Client: The target is uroporphyrin-III C-methyltransferase, and the binder is an antibody Fv.

Target: MGTITARRSYDDAPHAHEKRYLVERLWPRGVRKEDLALDGWLKDVAPSPELRQWFGHDPAKWEEFRRRYIAELDAHPESWRPLLEAARTHDVVLLYSARDETHNNAVVLRDYLRKKTQRAGR

Starting Fv: VH: QVQLQESGPGLVKPSETLSVTCTVSGGSGSISDYFWGWIRQPPGKGLEWIGSIVPSELPLYNPSLKSRVTISVDTSKNQFSLKLSSVTAADTAVYYCARYLEVDDDDSGGIPLVAFDHWGQGTLVTVSS VL: DIQMTQSPSTLSASVGDSVTITCRASQSIYNELAWYQQKPGKAPKLLIYKASNLHSGVPSRFSGSGSGTEFTLTISSLQPDDFATYYCQQSSSSVTTFGQGTKLEIK

Structure prediction before any mutation:
Amino acid sequence: MGTITARRSYDDAPHAHEKRYLVERLWPRGVRKEDLALDGWLKDVAPSPELRQWFGHDPAKWEEFRRRYIAELDAHPESWRPLLEAARTHDVVLLYSARDETHNNAVVLRDYLRKKTQRAGR
Amino acid sequence: QVQLQESGPGLVKPSETLSVTCTVSGGSGSISDYFWGWIRQPPGKGLEWIGSIVPSELPLYNPSLKSRVTISVDTSKNQFSLKLSSVTAADTAVYYCARYLEVDDDDSGGIPLVAFDHWGQGTLVTVSS
Amino acid sequence: DIQMTQSPSTLSASVGDSVTITCRASQSIYNELAWYQQKPGKAPKLLIYKASNLHSGVPSRFSGSGSGTEFTLTISSLQPDDFATYYCQQSSSSVTTFGQGTKLEIK
Repeated sequence: MGTITARRSYDDAPHAHEKRYLVERLWPRGVRKEDLALDGWLKDVAPSPELRQWFGHDPAKWEEFRRRYIAELDAHPESWRPLLEAARTHDVVLLYSARDETHNNAVVLRDYLRKKTQRAGR
Repeated sequence: QVQLQESGPGLVKPSETLSVTCTVSGGSGSISDYFWGWIRQPPGKGLEWIGSIVPSELPLYNPSLKSRVTISVDTSKNQFSLKLSSVTAADTAVYYCARYLEVDDDDSGGIPLVAFDHWGQGTLVTVSS
Repeated sequence: DIQMTQSPSTLSASVGDSVTITCRASQSIYNELAWYQQKPGKAPKLLIYKASNLHSGVPSRFSGSGSGTEFTLTISSLQPDDFATYYCQQSSSSVTTFGQGTKLEIK
């Protein structure tokens, strides 16, 4: 199984042997399309517009955001199943736009997917 | 003002490949500055999204067509194209190219895929023996 | 895929009337809905985006409302130019879908 990591799209530099997915609903402003070298834009796996707006990057809301986003992921396995499949054979990079590198959607998704690979390995 | 013009074969035989090209002219940007889409409409019926493209990325495709569709860009000619393979009579339609409306999202400043504000005139492609 | 169901399929009205067309999504699409007008032989024309935002150049007698799964397009004081077919479109999913259309006919 390959690794699953989160990396900020604005700080990104492609590495060999990785599959790269943008996990945001919006294209990052000012980033040229060719500069991301994406294997996919998975907007459906990102938090719902309602959840994102409610969260508003407020660290005080982090634990509740995490719970609500996990519930959204549980309800829509089709949105993240391609990421698990890619991780069987490649390192997977989850690209995100937030300035906060610890309290963002990609960190939640990374941890969620890591747990799924542990269960599949049983 | 930006103008989009489809050009296509008019008639295609069953099992062959349908090809339509959208030529973009006028306006103040290059094809690389916007997001684009292909939409079709069978005569007397509703609209069906075929796929969308962000230049130099993999296109987004309608899952019902994904195995048969290819969308490509030629930036030097300011064109993007649609190919649909293994066609049947069900693929007879007016084919439209369109440009996505540019809006900012209030809270992130990113670029959403929202709606199509500029459309070509459409070109009818008939699949018949 | 998110299914978009419009009602009614056909609507008859007179100049000066007010009419409402509805669009229902099979799951929440938040406010990510657009409305289009299409006349025979012509490409669709964008009227409303994000459920309620009037597109540039569209007359103020057009208005949109709704969120979640239920949306309406209202046309007040119908003009002769308004008799056309109307489509809703969701952009919430990466797979964009349209409603089947509502034909607005002159009575």

Where does the Fv sit?

Consultant: On helices and loops where the target's hydrophobic Leu26, Trp27 and Trp41 lie among charged residues such as Arg25, Lys33, Asp44 and Arg52. VH covers the tryptophans, while VL meets Arg25, Asp44 and the stretch around Pro49. Numbering is sequential along each chain. All structures and outcomes here are computed, and none is measured.

Client: Do VH Leu113 to Asn and VL Ser93 to Thr affect binding at all?

Consultant: Yes, they are predicted to weaken it greatly, so the starting design remains the parent. VH Leu113, in CDR-H3, rests against target Trp41, while VL Ser93 grazes target Lys43 and Asp44. The mutant cannot be placed reliably, so its contacts are unknown. Losing hydrophobic cover on the tryptophan is one plausible cause.

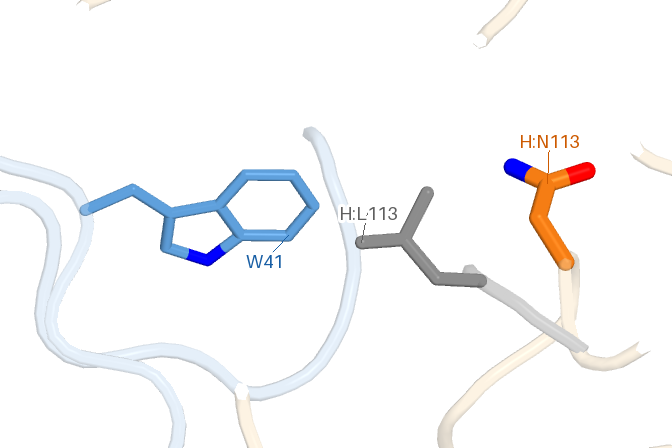
VH Leu113 to Asn, overlaid on the parent's pose, with the old side chain gray, the new one orange and target Trp41 blue. In every panel, a dashed line is a polar contact in that particular model; the text counts only contacts that most of the models share.

Client: What happens with VH Gly109 to Tyr and VH Pro112 to Glu?

Consultant: Predicted binding goes up, and this becomes the parent. In CDR-H3, Gly109 hardly reaches target Arg29, whereas the tyrosine's backbone hydrogen-bonds to that residue's backbone and to target Tyr10. VH Ser108 also gains a backbone bond to Arg29. VH Glu112 lies against target Leu26, as the proline does. The loop may be better seated, though neither mutation can take sole credit.

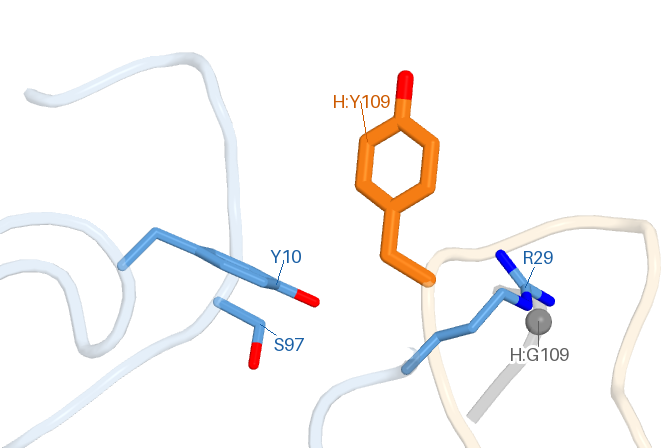
VH Gly109 to Tyr, with target Tyr10, Arg29 and Ser97.

Client: Is VH Leu58 to Asn with VL Ser92 to Leu predicted to strengthen or weaken binding?

Consultant: To strengthen it, and both carry forward. In CDR-L3, Leu92 keeps the backbone hydrogen bond to target Arg25 and trades the serine's side-chain bond for nonpolar contact with target Pro49. In CDR-H2, Asn58 eases away from target Asp39, and neighbouring VH Glu57 gains a backbone bond with target Leu38. Such gains apparently outweigh the bonds VL loses to target Lys43 and Asp44.

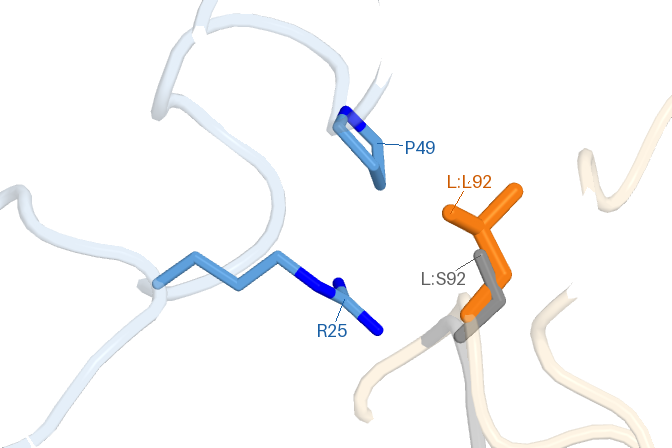
VL Ser92 to Leu, with target Arg25 and Pro49.

Client: Do VH Val54 to Ile and VH Ser108 to Phe do anything?

Consultant: Yes, they strengthen modelled binding, giving a new parent. VH Ser108 offers a backbone bond to target Arg29; the phenylalanine instead nestles among target Leu26, Arg52, Gln53, Gly56 and His57. VH Asp106 also gains a salt bridge to Arg29. Either residue at VH 54 meets target Trp41, so the ring seems the likelier contributor.

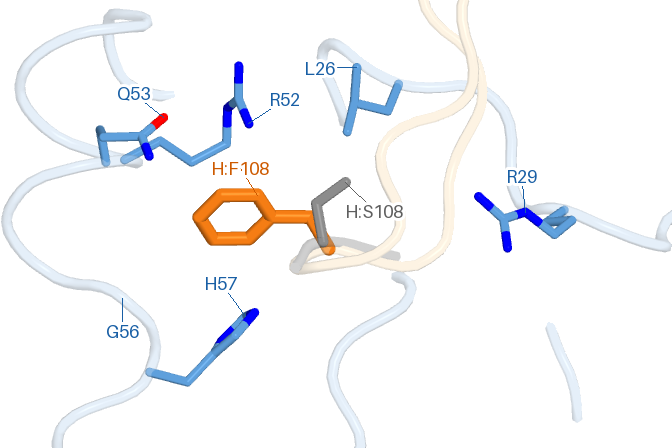
VH Ser108 to Phe, with target Leu26, Arg29, Arg52, Gln53, Gly56 and His57.

Client: What happens with VH Phe108 to Val and VL Tyr30 to Phe?

Consultant: Binding is expected to drop, so the parent stays. The valine reaches only target Leu26, giving up the ring's other contacts. In CDR-L1, Phe30 keeps target Pro49 and Glu50 but exchanges Ser48 for Gln53. Valine is probably too small, though the missing tyrosine hydroxyl may also matter.

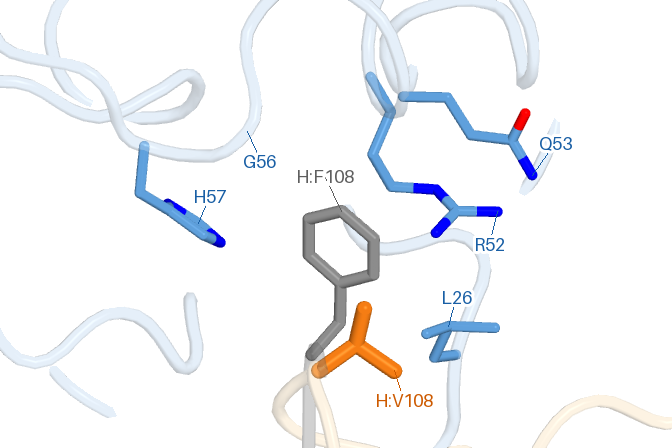
VH Phe108 to Val, with target Leu26, Arg52, Gln53, Gly56 and His57.

Client: Would VH Glu57 to Gly with VH Asn58 to Val strengthen or weaken binding?

Consultant: Neither; predicted binding is about the same, and the parent stands. Glycine removes a negative charge near target Asp39 but loses the backbone bond with target Leu38. Valine leans on Asp39, where the parent's asparagine hydrogen-bonds to the backbone. Relieved repulsion may offset the lost bonds.

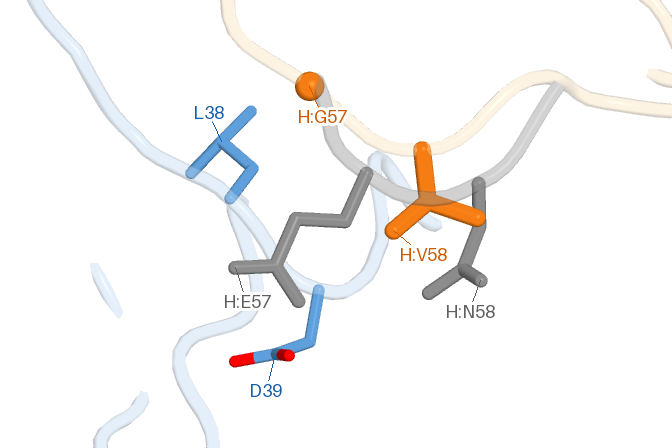
VH Glu57 to Gly and Asn58 to Val, with target Leu38 and Asp39.

Client: Does VH Asn58 to Val do anything alongside VL Ser91 to Tyr?

Consultant: Not really; the pair is predicted to be neutral and is not kept. The valine loses the bond to target Asp39 and only skims that loop. VL Ser91 brushes target Arg25 and Lys43, and the bulkier tyrosine merely brushes Arg25, finding no new grip.

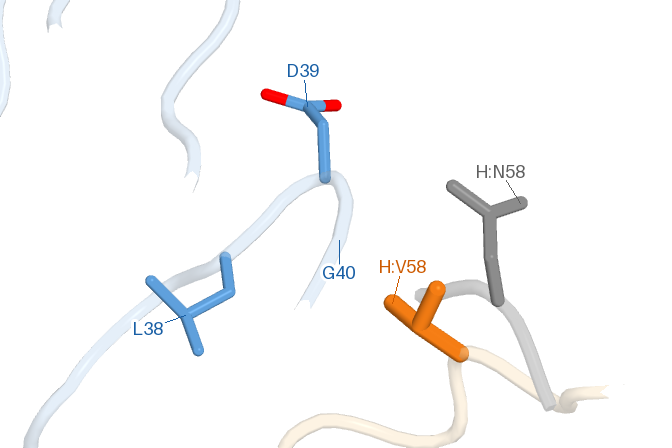
VH Asn58 to Val, with target Leu38, Asp39 and Gly40.

Client: What becomes of binding with VH Leu60 to Gln and VH Asp104 to Ile?

Consultant: It is expected to stay put, and so does the parent. VH Leu60 has no lasting target contact, and glutamine scarcely reaches target Trp41. At VH 104, aspartate and isoleucine both lie against target Arg29, suggesting that this contact needs no charge.

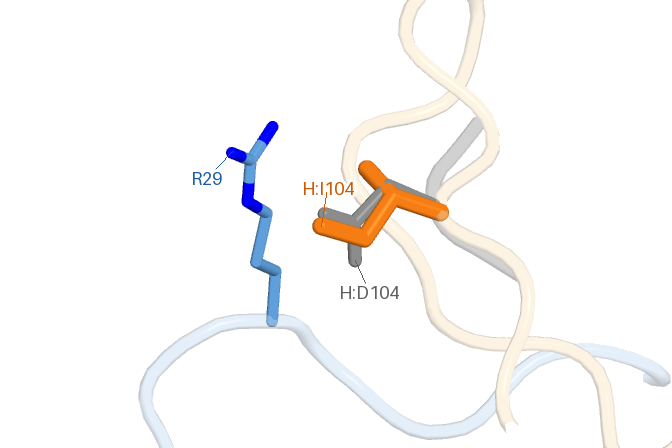
VH Asp104 to Ile, with target Arg29.

Client: Is binding stronger or weaker with VH Phe35 to Glu and VL Gln27 to Asn?

Consultant: Neither, by prediction, so both are left behind. In CDR-H1, Phe35 contacts target Trp27, Lys33 and Trp41; glutamate substitutes a salt bridge to Lys33, which may compensate. The shorter side chain at VL 27 loses only a glancing contact with target His76.

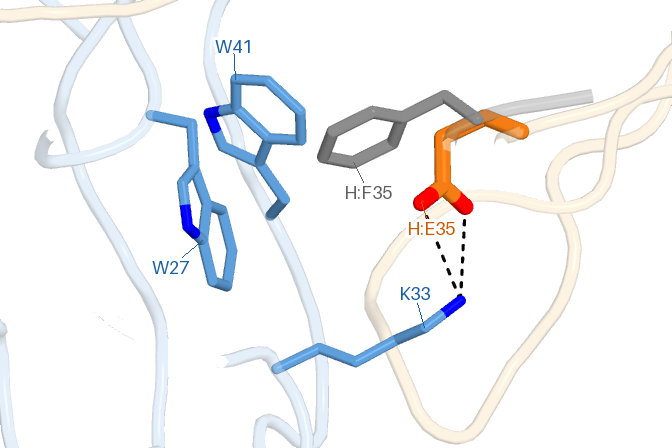
VH Phe35 to Glu, with target Trp27, Lys33 and Trp41.

Client: Do VH Ile54 to Val and VH Asp104 to Phe make any difference?

Consultant: Not really; computed binding is similar, and the parent remains. VH 54 still meets target Trp41, and VH 104 still meets target Arg29. That valine can return supports the inference that VH Phe108 drives the earlier gain, without proving it.

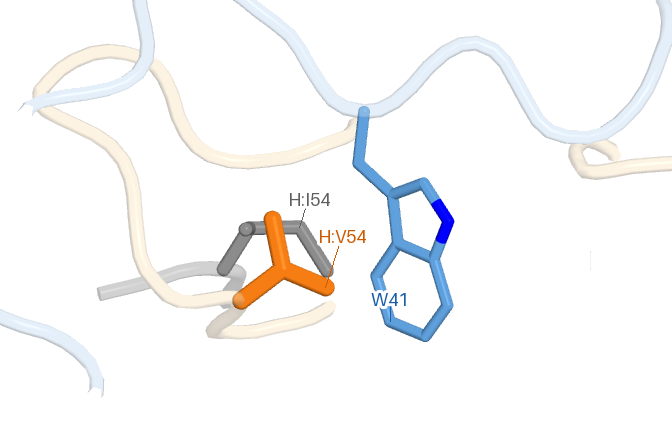
VH Ile54 to Val, with target Trp41.

Client: What happens in the mutant with VH Phe35 to Met and VH Asp106 to Ser?

Consultant: Predicted binding holds about level, and neither is adopted. Methionine retains just a faint touch on target Trp41, and serine gives up the salt bridge to target Arg29. The contacts don't explain why these losses cost so little.

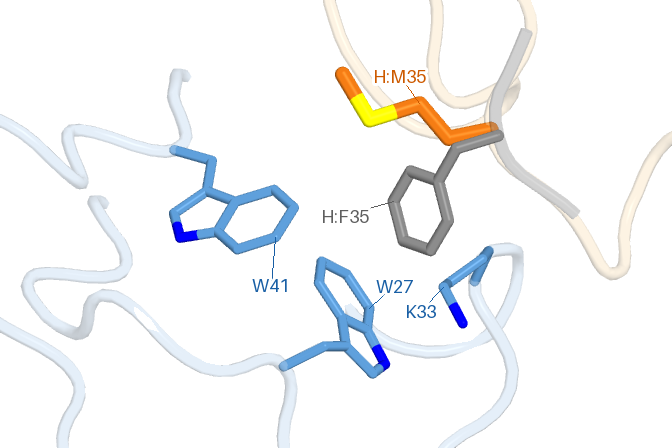
VH Phe35 to Met, with target Trp27, Lys33 and Trp41.

Client: Should VH Ser32 to Gly with VL Glu32 to Arg strengthen or weaken binding?

Consultant: Neither; modelled binding hardly moves, and the parent is retained. VH 32 is marginal either way, near target Lys33. VL Arg32 keeps the glutamate's contact with target Pro49 but brings positive charge near target Arg52, which appears tolerable in this pairing.

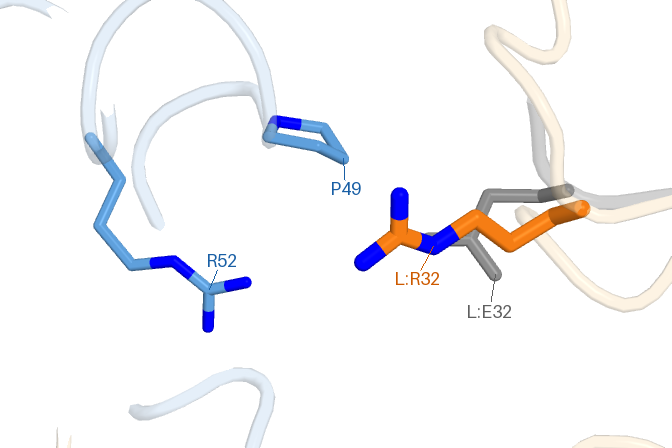
VL Glu32 to Arg, with target Pro49 and Arg52.

Client: Do VH Gly110 to Val and VL Tyr30 to Phe change binding?

Consultant: Yes, they are predicted to weaken it sharply, and both are dropped. Valine presses on target Leu26 and Trp27, which glycine only grazes, while VL Phe30 keeps the tyrosine's contacts with target Ser48, Pro49 and Glu50. These contacts don't explain the fall. CDR-H3 may need glycine's backbone freedom, but both mutants carrying VL Phe30 fare worse, so it too is suspect.

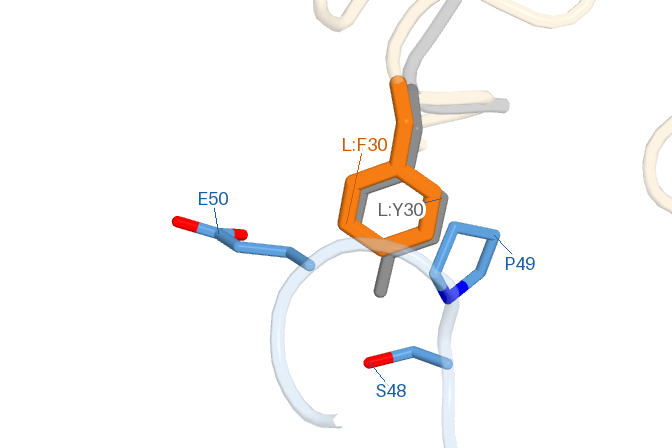
VL Tyr30 to Phe, with target Ser48, Pro49 and Glu50.

Client: What happens with VL Leu92 to Glu and VL Ser93 to Asn?

Consultant: Predicted binding falls steeply, leaving the parent in place. Glutamate keeps the backbone bond to target Arg25 and adds a salt bridge, but loses leucine's contact with target Pro49. Asparagine loses the hydrogen bond that serine makes to target Asp44 in this parent. The new charge pair seemingly cannot repay those losses.

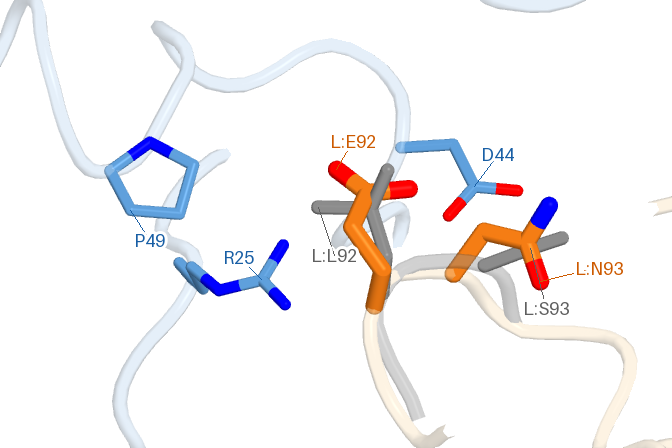
VL Leu92 to Glu and Ser93 to Asn, with target Arg25, Asp44 and Pro49.

Client: Which design comes out best overall?

Consultant: The one with VH Ile54, Asn58, Phe108, Tyr109 and Glu112, plus VL Leu92. Its interface is confidently modelled, and its predicted binding is far better than the starting Fv's.

Its sequence is: VH: QVQLQESGPGLVKPSETLSVTCTVSGGSGSISDYFWGWIRQPPGKGLEWIGSIIPSENPLYNPSLKSRVTISVDTSKNQFSLKLSSVTAADTAVYYCARYLEVDDDDFYGIELVAFDHWGQGTLVTVSS VL: DIQMTQSPSTLSASVGDSVTITCRASQSIYNELAWYQQKPGKAPKLLIYKASNLHSGVPSRFSGSGSGTEFTLTISSLQPDDFATYYCQQSLSSVTTFGQGTKLEIK

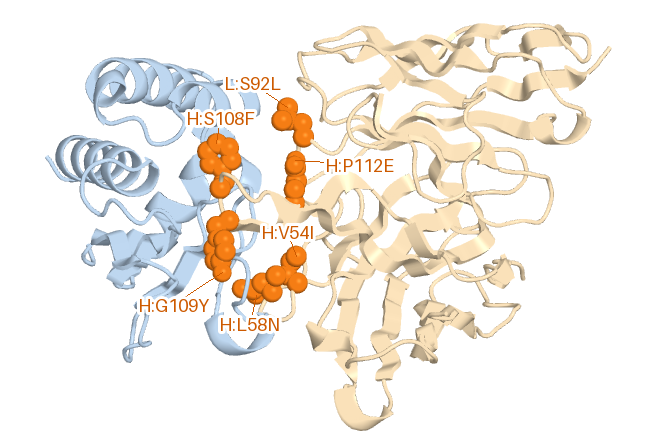
The final complex, with the target pale blue, the binder pale orange and side chains that differ from the start as orange spheres.

Client: So what does this target want from a binder?

Consultant: The predictions favor a CDR-H3 with a large aromatic at VH 108, between target Leu26 and the stretch from Arg52 to His57, and backbone pairing from VH Tyr109 and Ile111 to target Arg29 and Trp27. They favor aliphatic side chains at VH 54 and 113 against target Trp41. In VL, they favor Tyr30 and a hydrophobic Leu92 beside target Pro49, with serines at 93 and 94 hydrogen-bonding to target Asp44. VH 35 and 104 appear permissive.

They argue against shrinking VH Phe108, enlarging VH Gly110, making VH Leu113 polar, removing the VL Tyr30 hydroxyl, or trading the CDR-L3 contacts for a salt bridge. Each warning rests on paired mutations, so the share of any single one remains uncertain.